Target, ribosome-associated translation inhibitor RaiA from Dyella: MSFLIEVSFLDMRPSKALYEDISRHALQLEHFAPTLTDCRITVRHTEARHRTGNHYRVLARVSLPGAQFEARRETGNDTHADVHVAVRDTFAALRRQLQDFLQVRRGEVKHHERPDAR

Starting binder, a nanobody: QVQLVETGGGLVQTGGSLRLSCKASGRTFDIILMGWFRQAPGKERDFVAKIWWSDGDTTYADSVKGRFTISRDNASNMVYLLMNNLKPEDTAVYYCAAEAFEEVGYTIYQLFDYWGQGTQVTVSS

Predicted starting complex, target first:
């Protein structure tokens, strides 16, 4: 299995629980799309000086031959549950992009002689 | 650092069973995922099974589903592979592997950083 997962924690301590959660989501995505070559995730903590609580920003990028997809989510809450939700939502967005991309590619193979932007 | 040692390999007849064991030692608190891989002579290393350390969730290669069972004992830092209904094509060196969390690093290549020495399983006709 040649799928690479890179996780970066910025302005926060690395979290084993969050690392495991991210790894699970990335592996589920690779299972759905076996042509994925890598998944790169950045989780950034920022202190909300003018708002209640802490903020987390999640950026994820996935690559496969000939394509890349990116998603990001941001939280306004300062709980760990909120950052796990942001991770989940980020991967859900990537999955939707991959589903759309792969459906077009499969439709072209099954039904058409040329790429279809349907 | 995590060290892994496999035991339980051997010669078994077709249709037989064998149980492999893997003992983890060192910084075992950091383990998040353990698994078994196998390599037949002249072939690439193949995934067999994996188990998440925190909740015991498992995944199997299609070729072994229904025949092999991976399990863990967190108290003893052991992972097991029970292999039932063995076939000649199951003949291989079996490797225990682990992924561990590292506070400073986070680039995961192939998800498994630690490997045992391997144990030979031979299934005869």
């Amino acid at each position: 299995m040649s799928f690479l997962i890179e996780v970066s924690f910025l302005d926060m301590r690395p979290s084993k629980a969050l690392y495991e959660d991210i790894s699970r989501h990335a592996l589920q995505l690779e299972h759905f799309a076996p042509t994925l070559t890598d998944c790169r995730i950045t989780v950034r903590h920022t202190e909300a000086r003018h708002r209640t609580g802490n903020h987390y920003r999640v950026l994820a990028r996935v690559s496969l031959p000939g394509a890349q997809f990116e998603a990001r989510r941001e939280t306004g809450n300062d709980t760990h549950a909120d950052v796990h939700v942001a991770v989940r939502d980020t991967f859900a967005a990537l999955r939707r992009q991959l589903q759309d991309f792969l459906q077009v590619r499969r439709g072209e193979v099954k039904h058409h002689e040329r790429p279809d932007a349907r | 650092q995590v060290q892994l040692v496999e035991t339980g390999g051997g010669l078994v007849q077709t249709g037989g069973s064998l149980r492999l064991s893997c003992k983890a030692s060192g910084r075992t608190f950091d383990i998040i995922l353990m698994g078994w891989f196998r390599q037949a002579p002249g072939k690439e290393r193949d995934f067999v099974a994996k188990i998440w350390w925190s909740d015991g969730d498992t995944t199997y290669a299609d070729s072994v589903k229904g025949r092999f069972t991976i399990s863990r004992d967190n108290a003893s830092n052991m992972v097991y592979l029970l292999m039932n209904n063995l076939k000649p094509e199951d003949t291989a060196v079996y490797y225990c592997a682990a992924e561990a969390f590292e506070e400073v690093g986070y680039t995961i290549y192939q998800l498994f950083d630690y490997w045992g020495q391997g144990t030979q399983v031979t299934v005869s006709s």

The site includes a target helix bearing K16, Y19, E20, S23, R24 and L27, the preceding loop, and a neighbouring strand. The binder's CDR1 and CDR2 loops meet the helix, while CDR3 reaches all three elements. Numbering runs sequentially along each chain, without an antibody scheme. Every structure and change in binding here is predicted, not measured.

## Candidate 1

Problem: What is the net effect on binding of making E99R and I108F in the starting design, our first reference?

Solution: A large predicted loss. Binder E99 hydrogen-bonds to target Y19 and binder I108 rests against it, but the candidate cannot be placed reliably. Reversed charge or added bulk may disturb that neighbourhood.

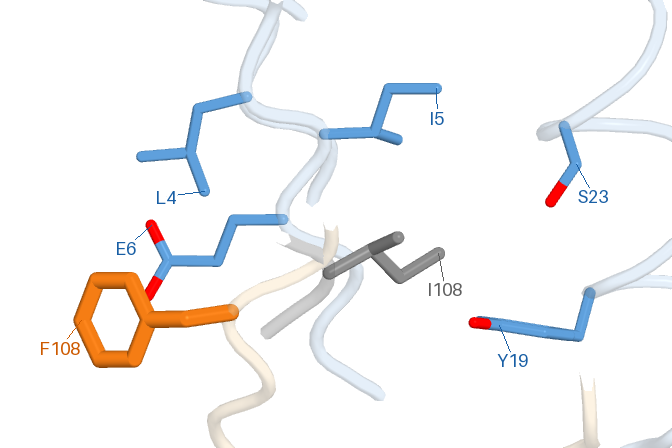
I108F near target I5, Y19 and S23, with the old side chain gray, the new orange and target residues blue. Here and below, any dashes link polar atoms that lie close in one sampled model; only those that persist from model to model count as bonds in the text.

## Candidate 2

Problem: For F101I with I108P, indicate the direction of any change in binding.

Solution: Sharply downward, by prediction, with no dependable pose. The ring of binder F101 spans target P14, S15, K16 and Y19. Isoleucine may cover that surface poorly, and proline may distort CDR3.

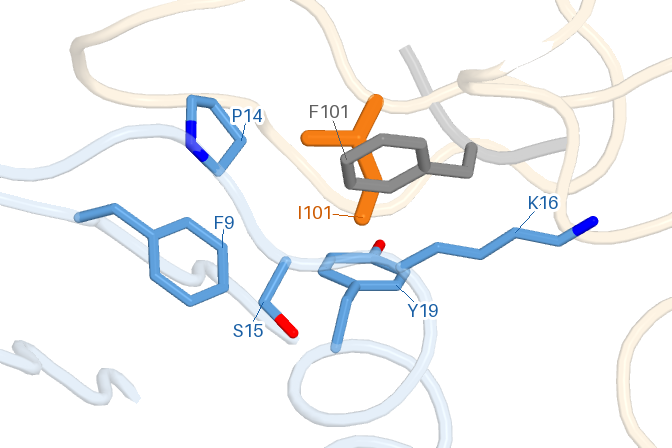
F101I beside target P14, S15, K16 and Y19.

## Candidate 3

Problem: Predict which way Y109R and L111P shift affinity.

Solution: Upward; predicted affinity rises, and this becomes the reference. Binder Y109 only grazes target L4, whereas R109 hydrogen-bonds backbone to backbone with target I5, and both touches and hydrogen-bonds to target Y19. Binder P111 keeps target L27 and trades I5 for F3. Elsewhere, binder E99 gains a hydrogen bond to target S23, and binder Y106 meets target E6. CDR3 plausibly sits better along the strand, though neither change is tested alone.

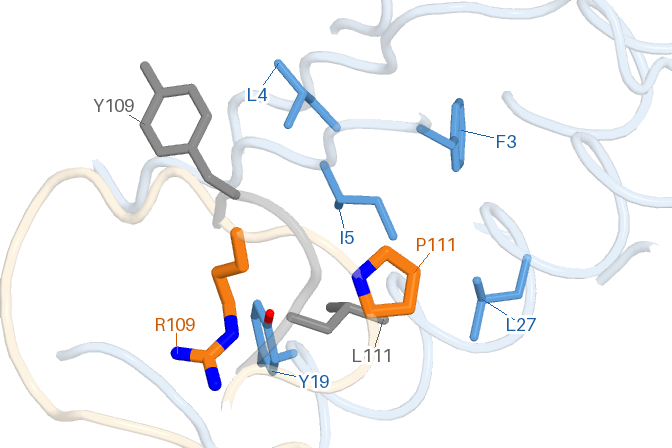
Y109R and L111P among target F3, I5, Y19 and L27.

## Candidate 4

Problem: In your opinion, do W52Y and D55Y push affinity up or down?

Solution: Far down, in the prediction, and the binding mode is uncertain. Binder W52 lies across target E20, S23, R24 and L27, while binder D55 forms a salt bridge with target R24. Shrinking the ring and removing the charge probably loosen this hold on the helix.

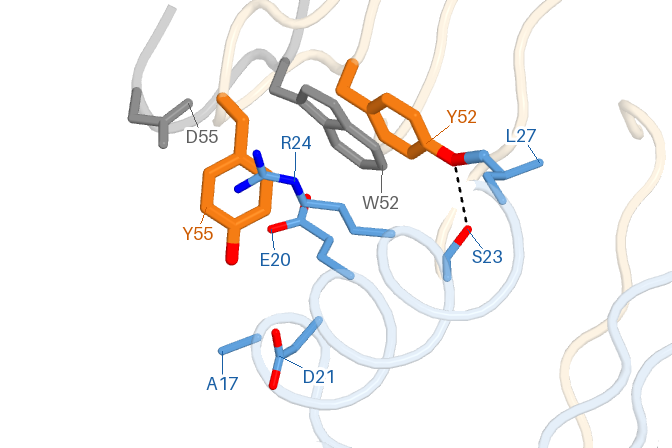
W52Y and D55Y facing target E20, S23, R24 and L27.

## Candidate 5

Problem: Do S54R, F101Y and T107D improve binding?

Solution: No, a large regression is predicted, without a trustworthy placement. In the reference, binder S54 hydrogen-bonds to target E20, binder F101 covers the target loop, and binder T107 pairs its backbone with target V7. Extra bulk or charge could upset any of these.

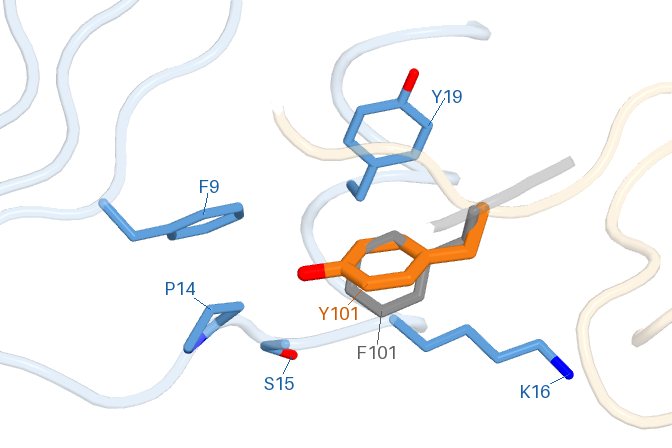
F101Y near target F9, P14, K16 and Y19.

## Candidate 6

Problem: What net effect do L33I, K50R and F101I have on binding?

Solution: A large computed loss, with no settled pose. Binder L33 and K50 only brush target L27, so suspicion falls on losing the F101 ring, although the other changes could disturb the nanobody itself.

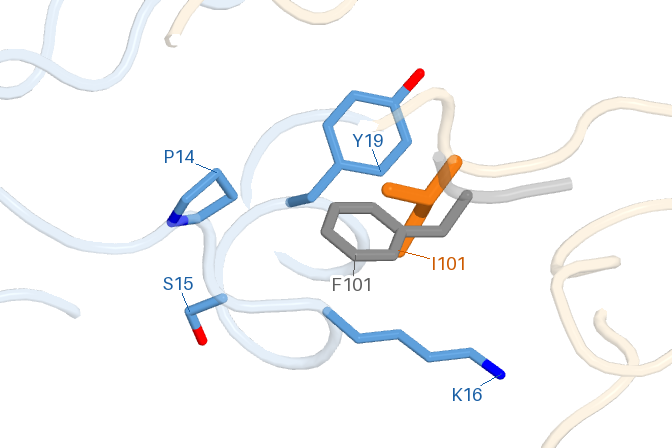
F101I against target P14, S15, K16 and Y19.

## Candidate 7

Problem: In which direction, if any, does binding move with F29V and D55P?

Solution: Steeply downward, as modelled, leaving the pose in doubt. Binder F29 hydrogen-bonds to target K16 through its backbone, which valine could also do. Proline removes the charge that pairs with target R24 and may bend CDR2, making it the likelier cause.

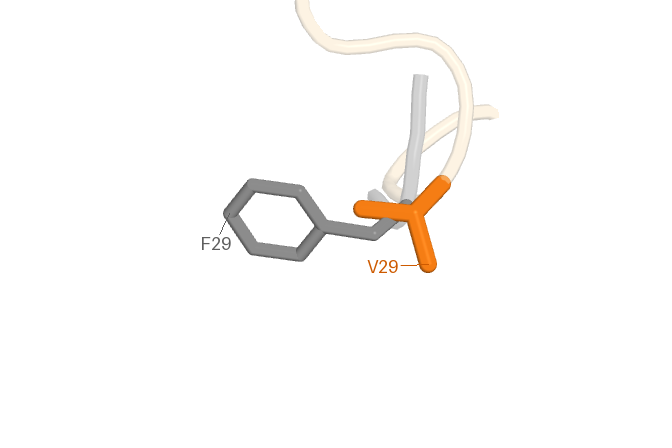
F29V, with no target residue close enough to be drawn.

## Candidate 8

Problem: Predict how D55G, I108V and Q110Y shift affinity.

Solution: Downward; expected affinity drops greatly, and no convincing complex emerges. Glycine cannot keep the salt bridge to target R24. Binder I108 and Q110 touch target E6 and L4 respectively, so the fit along the strand may suffer too.

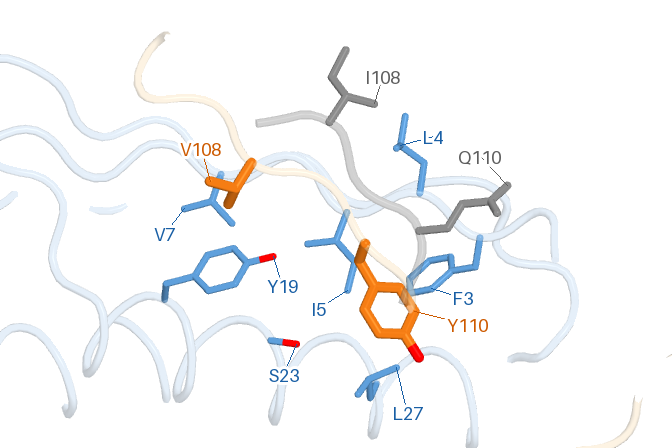
Q110Y and I108V near target F3, L4, I5 and V7.

## Candidate 9

Problem: Would you say Y106F and Q110N push affinity up or down?

Solution: Neither, it seems; predicted affinity is similar, and the reference stays. Contacts with target E6 and L4 give way to glancing ones, binder T107 loses its backbone bond to target V7, and binder R109 stops leaning on target Y19. The contacts do not explain why this costs so little.

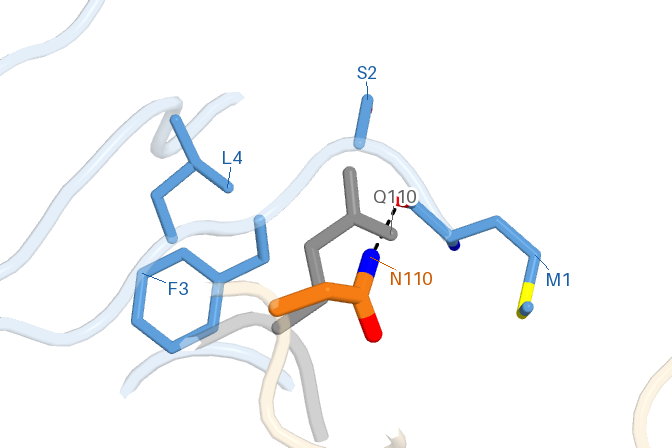
Q110N beside target M1, S2, F3 and L4.

## Candidate 10

Problem: Is the candidate with W52E, E103D and Y106W an improvement?

Solution: No, predicted binding is far worse, and the placement is unreliable. Glutamate replaces the broad W52 ring with a negative charge near target E20, a plausible penalty. Binder E103 only skims target P14, and binder Y106 touches target E6; their share is unknown.

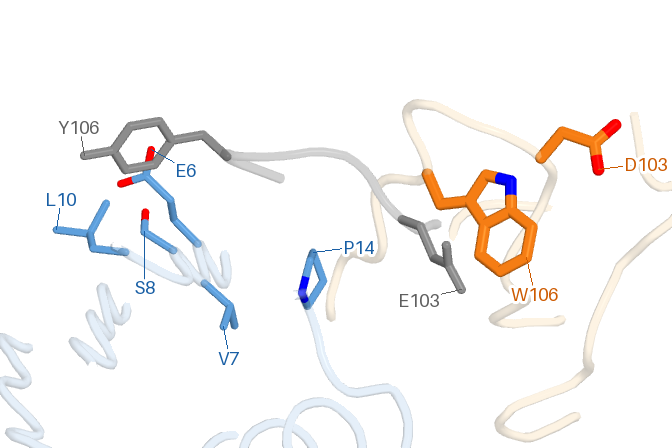
Y106W and E103D, laid onto the earlier design's pose, near target E6, S8 and P14.

## Candidate 11

Problem: What is the net effect of giving the reference E99M and Q110R?

Solution: A predicted gain, and both changes carry forward. Binder M99 lies against target S23 where glutamate makes a hydrogen bond, and binder position 110 moves from target L4 to M1. Binder Y106 and R109 lose their packing with target E6 and Y19 respectively. An uncharged methionine may be easier to bury against the helix, but either change could be responsible.

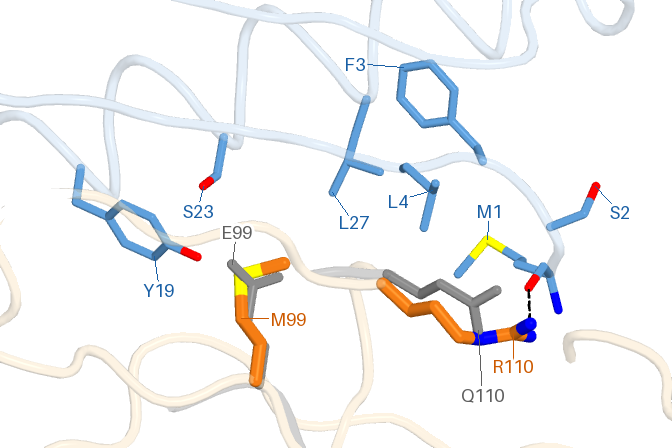
Q110R and E99M with target M1, L4, Y19 and S23.

## Candidate 12

Problem: For F29S, Y106R and I108T, indicate which way binding moves.

Solution: Upward: modelled binding improves, giving a new reference. Binder position 106 shifts from target S8 to E6, and binder T108 touches and hydrogen-bonds to that glutamate, which I108 scarcely reaches. A positive charge and a hydroxyl plausibly suit this acidic spot. Binder S29 retains the backbone bond to target K16. Binder E103 settles against target P14, while binder F37 loses its packing with target M1.

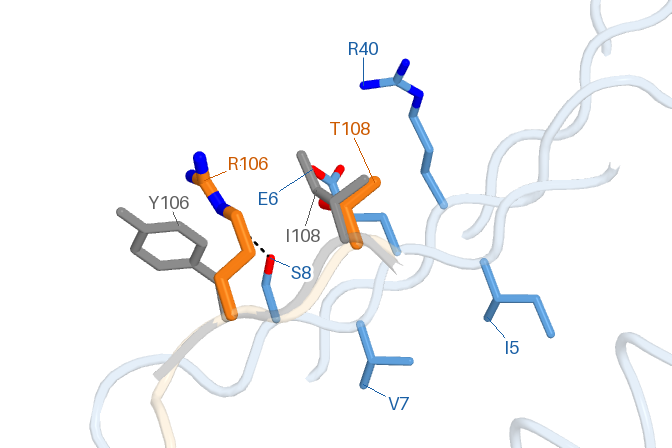
Y106R and I108T along target I5, E6, V7 and S8.

## Candidate 13

Problem: Predict the direction in which E103G and D113Q shift affinity.

Solution: Neither direction; computed affinity is about unchanged, so the reference stands. Contact with target P14 fades, and binder position 113 goes from no steady contact to grazing target Y19. Possibly in compensation, binder S54 gains a hydrogen bond to target R24, and binder D55 escapes the like charge of target E20.

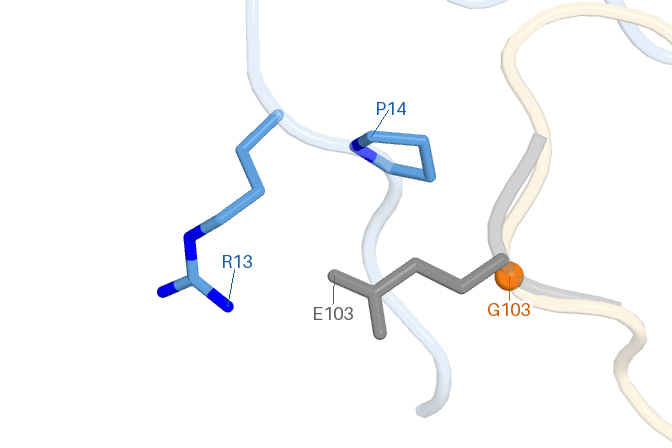
E103G beside target R13 and P14.

## Candidate 14

Problem: Do you think I32K, R109S and R110L push affinity up or down?

Solution: Down, by a wide predicted margin, with no credible pose. Binder I32 nestles among target K16, Y19 and E20, where lysine may fit poorly. Binder R109 holds target I5 through its backbone and binder R110 makes only light contact, so their roles are harder to read.

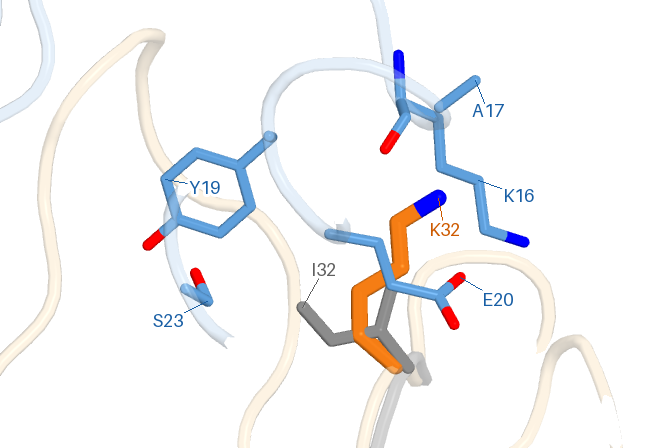
I32K, laid onto the earlier design's pose, near target K16, Y19 and E20.

## Candidate 15

Problem: Do S54T and R106N represent an improvement?

Solution: No, a predicted regression. Binder T54 keeps the hydrogen bond to target E20 and adds packing there, while binder T108 gains target L4. However, binder N106 gives up target E6, and binder G105 loses its backbone bond to target F9. These losses along the strand probably outweigh the gains.

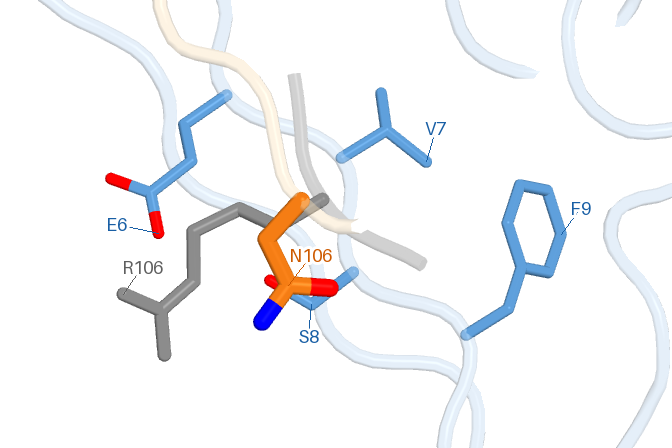
R106N along target E6, V7, S8 and F9.

## Candidate 16

Problem: What is the net effect of F101Y, R110Q and P111G?

Solution: A large predicted loss. Binder Y101 keeps most of the ring's contacts but loses target S15, and binder position 110 stays peripheral. Binder G111 merely brushes target F3, whereas proline presses against F3, I5 and L27. Backbone bonds to target V7 and F9 vanish, as does binder R106's packing with target E6, suggesting that CDR3 loosens from the strand.

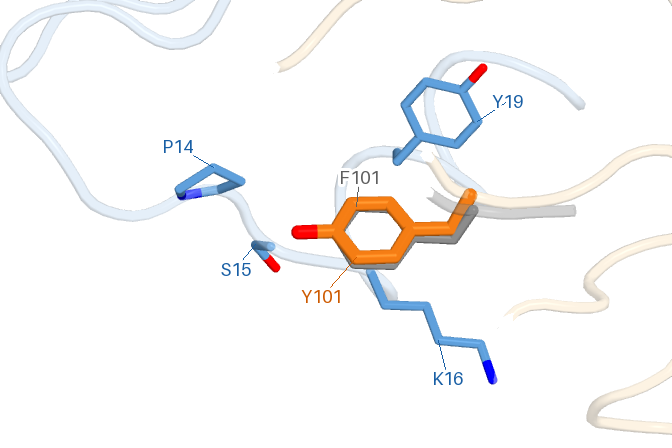
F101Y beside target P14, S15, K16 and Y19.

## What the predictions favor

The best design overall is candidate 12: QVQLVETGGGLVQTGGSLRLSCKASGRTSDIILMGWFRQAPGKERDFVAKIWWSDGDTTYADSVKGRFTISRDNASNMVYLLMNNLKPEDTAVYYCAAMAFEEVGRTTRRPFDYWGQGTQVTVSS

It carries F29S, E99M, Y106R, I108T, Y109R, Q110R and L111P. Its interface is confidently modelled, and its predicted binding is far better than the starting design's.

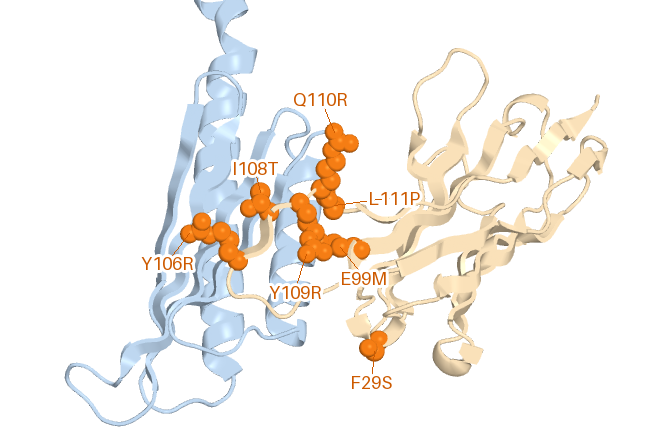
The whole final complex, target pale blue and binder pale orange, with side chains that differ from the start as orange spheres.

Against the target helix and loop, the predictions favor broad nonpolar side chains: binder W52, F101 and I32, with M99 beside target Y19 and S23. Acidic binder D55 and D57 pair with target R24, and the hydroxyl of binder S54 meets target E20.

Along the strand, they favor backbone pairing of binder G105, T107 and R109 with target F9, V7 and I5 respectively. Target E6 appears to suit a positive side chain at binder position 106 and a small hydrogen-bond donor at 108, while binder P111 covers the hydrophobic patch of target F3, I5 and L27.

Because changes always come in groups, these individual preferences remain inferences. The predictions argue against replacing binder W52 or F101, removing the charge at 55, introducing one at 32, or making changes that pull CDR3 away from the strand.